# A nanobody against a Nesterenkonia OmpR/PhoB-type domain

The target is an OmpR/PhoB-type domain-containing protein from Nesterenkonia.

Target sequence: MTETAPEVADDDYSLSMRTRSGELEIVGNEVRLPEPHQEPIRLAPGPLALMRVLVKAQGAVLSRNHLLTVLPHCGSEHALEMWVSRLRRSLPDPEMVKTVVKRGYRLAV

Starting nanobody sequence: QLQLVESGGGLVQAGGSMRLSCAASRNITSYYIGWHRQAPGKQRELVAKIRSRGTTYADSVKGRFTISRDNTKNTVYLQMNSLKVEDTAVYYCAAASLRRAEVYWGQGTQVTVSS

Predicted structure:
Amino acid sequence: MTETAPEVADDDYSLSMRTRSGELEIVGNEVRLPEPHQEPIRLAPGPLALMRVLVKAQGAVLSRNHLLTVLPHCGSEHALEMWVSRLRRSLPDPEMVKTVVKRGYRLAV
Amino acid sequence: QLQLVESGGGLVQAGGSMRLSCAASRNITSYYIGWHRQAPGKQRELVAKIRSRGTTYADSVKGRFTISRDNTKNTVYLQMNSLKVEDTAVYYCAAASLRRAEVYWGQGTQVTVSS
């Protein structure tokens, strides 16, 4: 938990999203899931940036080009796919990040 | 409400150079600004992006294209050198902020590279 970039300001920022099981929150570099007894998930800067954007979209589909424009240091569709893979591996349920064929990605929670 | 206007496109011979401009309606210092392009029959792809002093380029344009910005004019440029017929596309300027998950697009400018 030491990474701060001026253009991201992750340490001072919190987000939340309603899910079928309650409220999902991001505080700093931690994702807090609504399930009882679930430990908070600490994300590295890349997956964290991706998760924050997906939460801000509140479950809406974000296109690959939208994501490529907003994500720092992510310059190709292949790099985006790697970031998606890293995020999925960090989450207790990889199905929380859905690929929507021909459209992009969304949080499905 | 950020407006973006691209200019500088047109017809150029292969091997030539061209500079695209993207003028923003207000200060863009905190935005990632990207150039994307869409060739006929293909999907839009990222070409280059810049925020502050960090830049990212697609592999297909590294060494040939340079993105830069002039914050006093709220303008971002794409210098395109050693142009190839494969660079023919409509080029779009995009501005995005990570904090707000917002993206703004220009209307695009046509670049045509003839052999």

All structures and outcomes here are computed predictions, and none has been tested by experiment.

## The CDR3 and CDR1 loops

The first mutant changes alanine 94 to asparagine in the nanobody's CDR3, numbering sequentially along each chain. In the prediction it looks like a worse binder than the parent, meaning the best design so far, here the starting sequence. Neither molecule is placed reliably on the target, so there are no contacts to explain the difference.

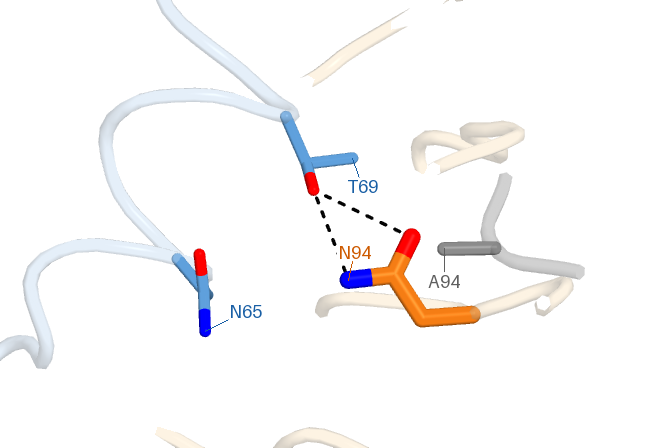
Alanine 94 to asparagine, with the old side chain in gray, the new one in orange, and target residues Asn65 and Thr69 in blue. Only one of the repeated predictions is pictured each time, with dashes for its possible hydrogen bonds; the text goes by what most predictions agree on, which may be fewer bonds.

With valine 103 to lysine, at the other end of CDR3, predicted engagement with the target likely fades. A long, positive side chain takes the place of a short, hydrophobic one, but the binding mode remains unresolved and the cause is unclear.

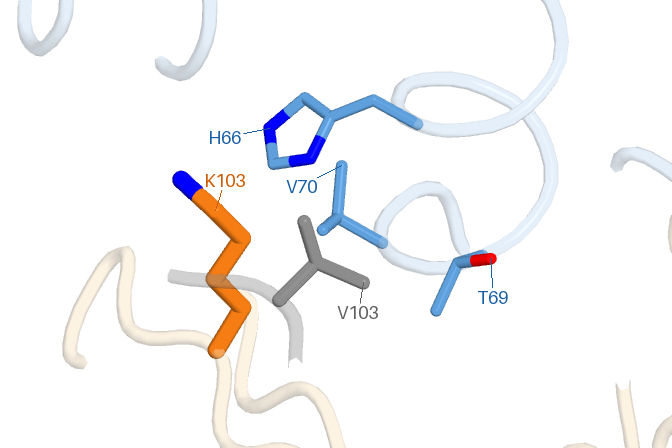
Valine 103 to lysine, with target residues His66, Thr69 and Val70.

After changing tyrosine 32 to methionine in CDR1, predicted affinity stands below that of the parent. Trading the aromatic ring for a flexible chain again gives no dependable complex to interpret, and the starting sequence remains the parent.

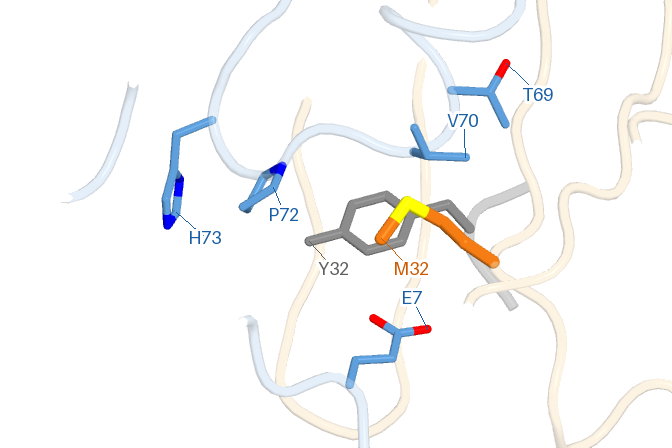
Tyrosine 32 to methionine, with target residues Glu7, Thr69, Val70, Pro72 and His73.

Change valine 103 to threonine and the nanobody ends up a far stronger predicted binder. It now takes up a well-defined position, with Thr103 hydrogen bonding to His66 on a target helix. Valine and threonine have nearly the same branched shape, with a hydroxyl standing in for a methyl, so the gain plausibly comes from offering a polar group at just this reach. Lysine is polar too, but carries its amine much farther out. This mutant becomes the parent.

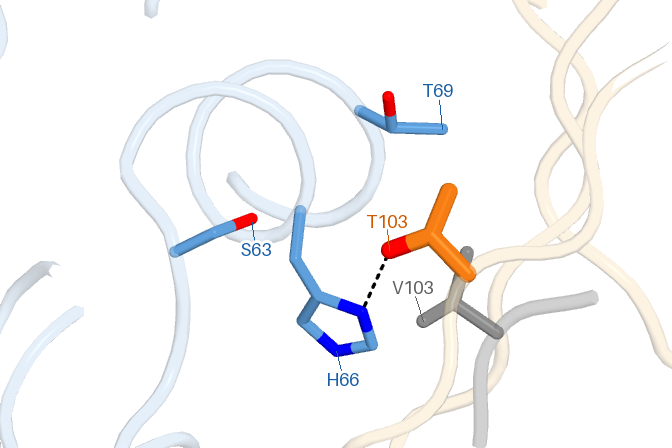
Valine 103 to threonine, with target residues Ser63, His66 and Thr69.

As far as predicted binding goes, alanine 101 to proline in CDR3 is beneficial. Ala101 hydrogen bonds through its backbone to the target's His66, and proline keeps that bond while also resting against the target's Ala60. Because its ring restricts the backbone, proline may help hold the loop in its bound shape as well. Pro101 is carried forward alongside Thr103.

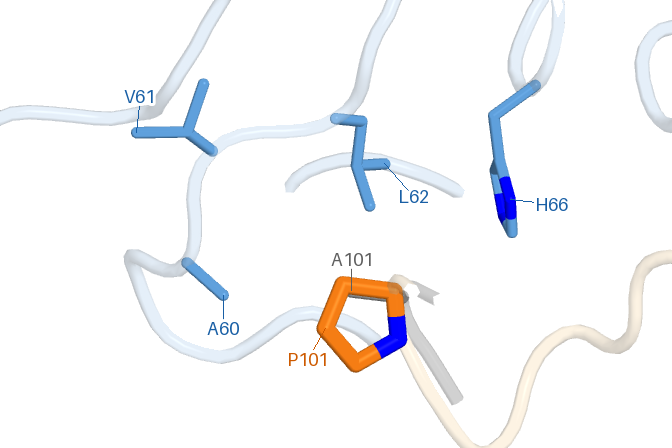
Alanine 101 to proline, with target residues Ala60, Val61, Leu62 and His66.

The proline 101 to leucine mutant looks, as modelled, like a far worse binder than the parent. Locally little seems amiss: leucine retains the backbone bond to the target's His66 and the contact with Ala60, and reaches Ala57 too. Over in CDR2, however, the nanobody's Arg51 loses its packing against the target's Pro72. Alanine also lacks a ring, so flexibility may be only part of the story, and leucine's bulk could be shifting how the whole nanobody sits. An added local contact need not improve an interface.

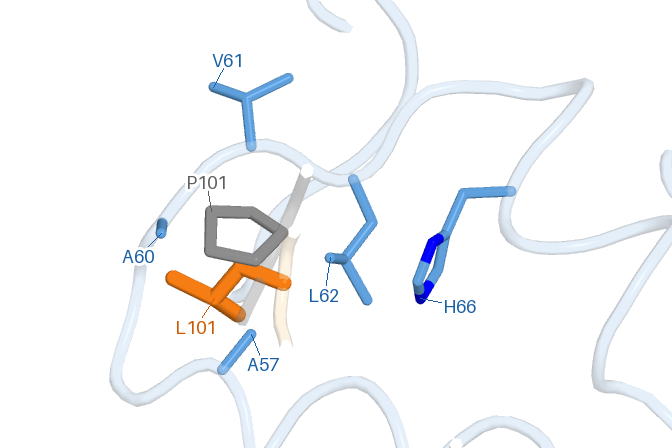
Proline 101 to leucine, with target residues Ala57, Ala60, Val61, Leu62 and His66.

## The target's His66 helix and its end

With lysine 49 to tyrosine in CDR2, predicted engagement likely fades sharply. In the parent, Lys49 lies against the target's Leu68 and Thr69 and hydrogen bonds to the backbone of Leu68, Leu71 and Cys74, where the helix runs out into a loop. Such helix ends expose carbonyl oxygens, natural partners for a lysine's positive ammonium group. Tyrosine's rigid ring and neutral hydroxyl probably cannot reproduce that arrangement, and the mutant has no settled position on the target.

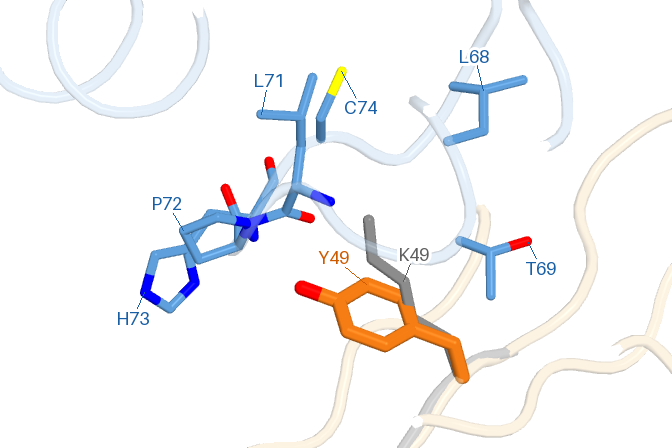
Lysine 49 to tyrosine, with the mutant laid onto the parent's pose beside target residues Leu68, Thr69, Leu71, Pro72, His73 and Cys74.

Computed affinity after changing lysine 49 to methionine stands far below that of the parent. Here too the defined binding mode disappears. Methionine is unbranched, flexible and close to lysine in size, but its side chain cannot donate hydrogen bonds to the target's backbone. That points to the missing ammonium group, more than to bulk, as the problem it shares with tyrosine.

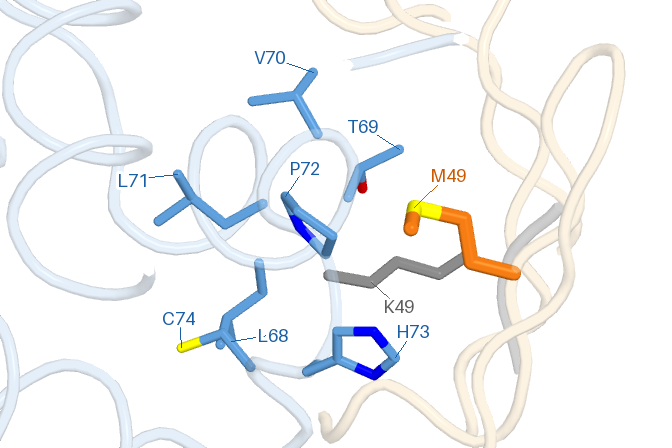
Lysine 49 to methionine, with target residues Leu68 through Cys74.

Change threonine 103 to asparagine and the nanobody ends up a much weaker predicted binder. The parent has its hydrogen bond from Thr103 to the target's His66, whereas the mutant cannot be placed with any certainty. Asparagine can form hydrogen bonds, so polarity alone seems insufficient. Taken with valine and lysine, the result suggests that this site favors a hydroxyl held close to the backbone. Thr103 stays.

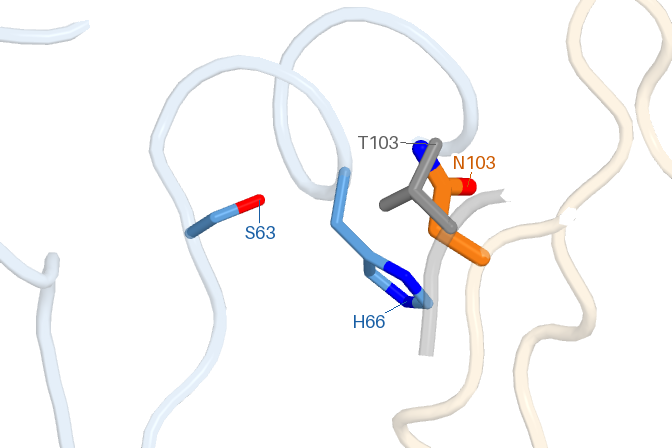
Threonine 103 to asparagine, with target residues Ser63 and His66.

## Along CDR2 and the middle of CDR3

For predicted binding, threonine 56 to glutamate in CDR2 is beneficial. Thr56 leans on the target's His73, while Glu56 packs against Pro72 and hydrogen bonds to the His73 backbone. The longer side chain may suit this target loop because its methylenes can lie along the proline ring while its carboxylate is free to accept a hydrogen bond. Glu56 joins the parent.

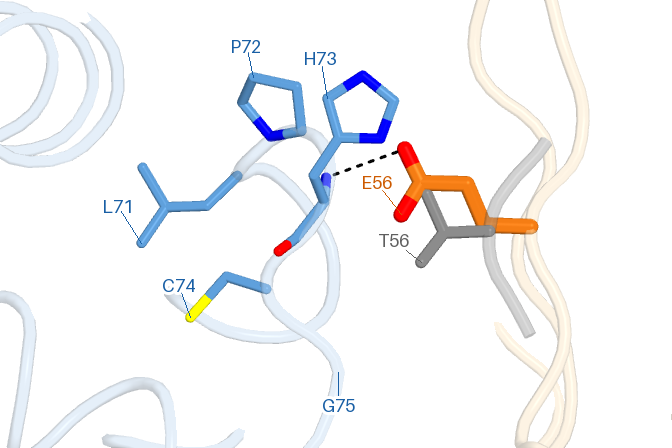
Threonine 56 to glutamate, with target residues Leu71 through Gly75.

The glycine 54 to serine mutant looks, in the prediction, like neither a better nor a worse binder than the parent. Neither residue makes a lasting contact with the target, and CDR2 apparently accommodates the small side chain without profiting from it. The parent keeps Gly54.

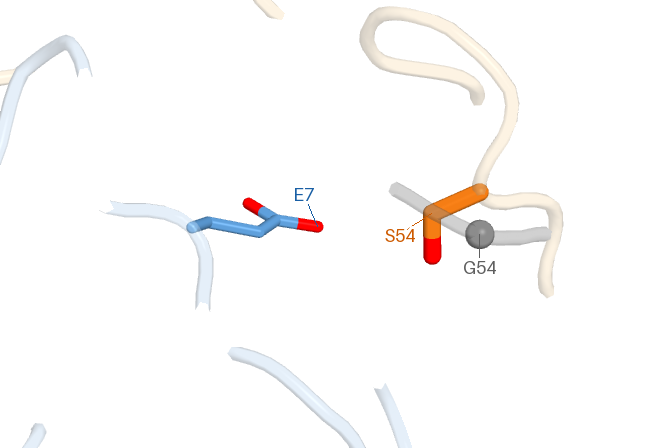
Glycine 54 to serine, with target residue Glu7.

With arginine 99 to proline in CDR3, predicted engagement likely intensifies. Arg99 has no consistent partner, and Pro99 only grazes the target's Lys56 and Ala57, while the nanobody's Leu98 gives up its contact with the target's Val70. These contacts do not explain the gain. Stiffening the loop, or removing a positive charge near Lys56, could contribute, but both are conjecture. Pro99 is carried forward.

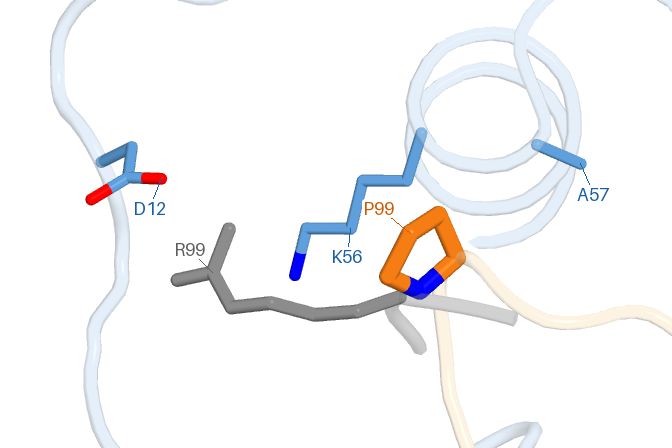
Arginine 99 to proline, with target residues Asp12, Lys56 and Ala57.

## The target's Leu68 to Cys74 stretch

After changing lysine 49 to leucine, predicted affinity stands far below that of the parent. Leucine still packs against the target's Thr69, but the hydrogen bonds to the backbone of Leu68, Leu71 and Cys74 are gone. The nanobody's framework His36 also loses contact with the target's Asn65, and a new backbone bond from the nanobody's Glu102 to His66 does not compensate. As with tyrosine and methionine, the likeliest reading is that hydrophobic surface cannot stand in for lysine's charged tip.

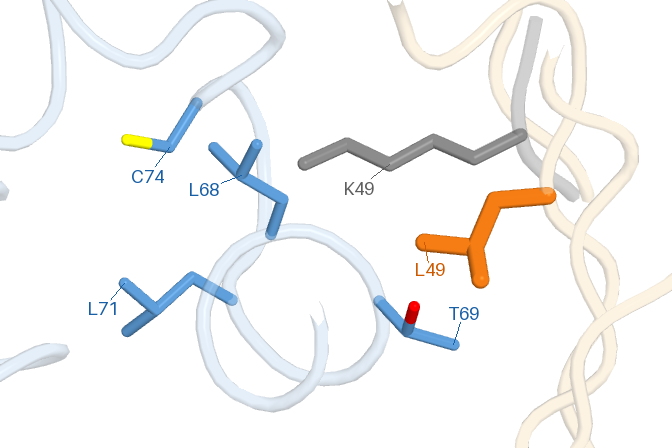
Lysine 49 to leucine, with target residues Leu68, Thr69, Leu71 and Cys74.

Revert glutamate 56 to threonine and the nanobody ends up a weaker predicted binder. In this background both residues pack against the target's His73 and hydrogen bond to its backbone, but only glutamate also packs against Pro72. The nanobody's Lys49 picks up packing with the target's Leu68 without making good the loss. Pro72 contact distinguishes glutamate in both comparisons, making it a likelier source of the advantage than the mere presence of the hydrogen bond. Glu56 stays.

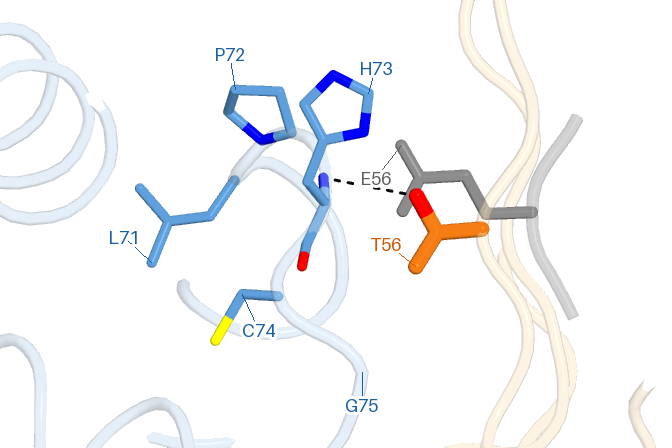
Glutamate 56 to threonine, with target residues Leu71 through Gly75.

## Side chains across the CDRs

As far as modelled binding goes, arginine 53 to isoleucine in CDR2 is neutral. Arg53 just brushes Pro6, Val8 and Ala9 near the target's N terminus, and isoleucine makes no persistent contact. Those glancing interactions seem to be worth little, and the parent is unchanged.

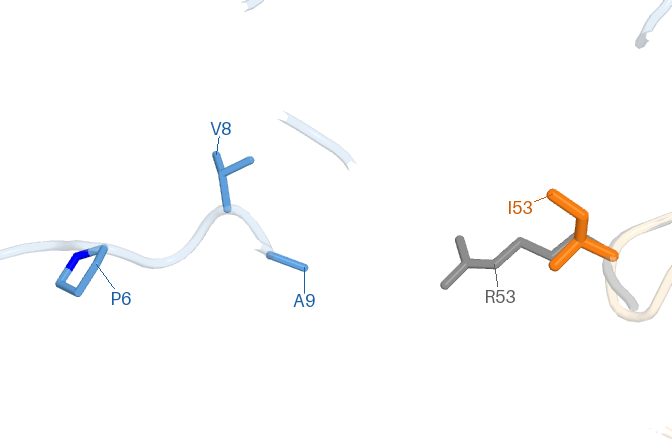
Arginine 53 to isoleucine, with target residues Pro6, Val8 and Ala9.

The arginine 100 to glutamate mutant looks like about as good a predicted binder as the parent. This CDR3 position hydrogen bonds to the target's His66 through its backbone in both versions, which is probably why even a charge reversal makes so little difference. Arg100 is retained.

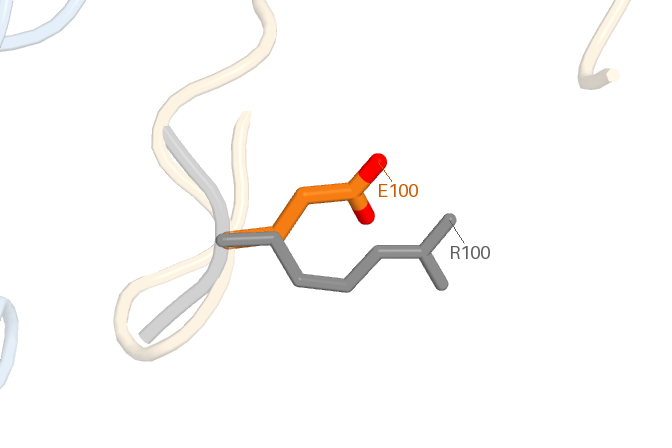
Arginine 100 to glutamate, with no target residue close enough to be drawn.

With isoleucine 33 to leucine in CDR1, predicted engagement likely remains steady. Both isomers only skim the target's Thr69, so moving the branch point presumably alters little at the interface. The replacement is not kept.

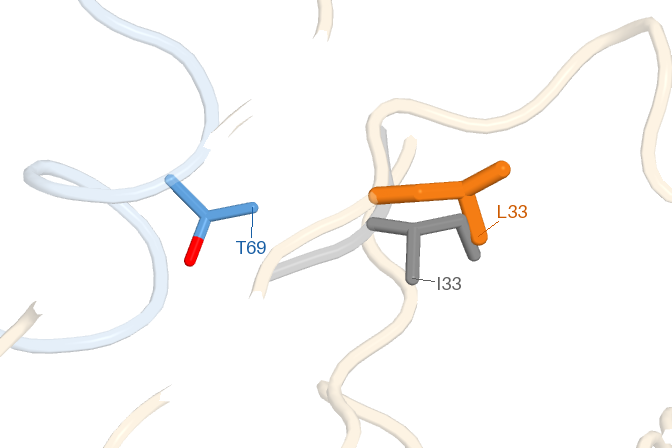
Isoleucine 33 to leucine, with target residue Thr69.

## The whole interface

The best design combines valine 103 to threonine, alanine 101 to proline, threonine 56 to glutamate and arginine 99 to proline. It is predicted to bind far better than the starting nanobody, and its interface is modelled with confidence.

Final sequence: QLQLVESGGGLVQAGGSMRLSCAASRNITSYYIGWHRQAPGKQRELVAKIRSRGTEYADSVKGRFTISRDNTKNTVYLQMNSLKVEDTAVYYCAAASLPRPETYWGQGTQVTVSS

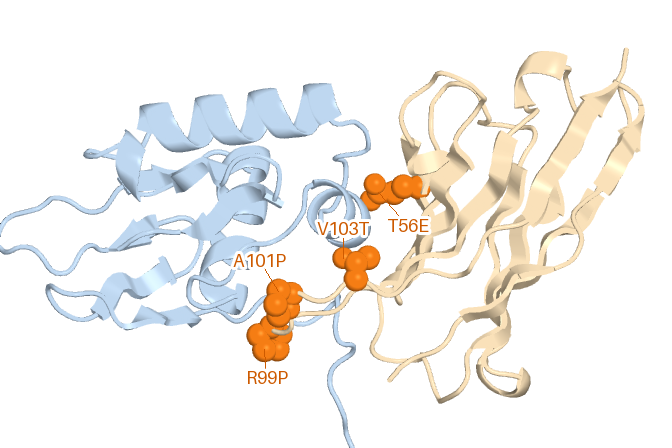
The final complex, with the target in pale blue, the nanobody in pale orange, and the side chains that differ from the start as orange spheres.

The predictions favor a binder that places polar groups precisely along the target's His66 helix. Position 103 is best served by threonine, whose hydroxyl can meet His66, and position 49 by lysine, which bonds to the backbone where the helix ends. The backbone of nanobody residues Ser97, Arg100 and Pro101 also engages His66, so the shape of CDR3 probably matters, and proline is favored at both 99 and 101. At 56, glutamate is preferred to threonine, apparently for its reach to the target's Pro72, which the nanobody's Arg51 also contacts.

Packing surrounds these sites, though its individual contributions are not isolated. The nanobody's Tyr32 covers the target's Thr69 and Val70, Ala96 sits against His66 and Thr69, and Leu98 meets Val53 and Lys56. From the framework, His36 and Trp105 lie against the target's Asn65 and Leu46 against Gly75, with His36 also hydrogen bonding to Thr69.

The predictions argue against hydrophobic or aromatic substitutes for Lys49, against valine, lysine or asparagine at 103, and against leucine at 101. Asparagine at 94 and methionine at 32 are also disfavored, though tried only in the starting background. The replacements tried at 33, 53, 54 and 100, where side chains make little or no contact with the target, offer no predicted gain.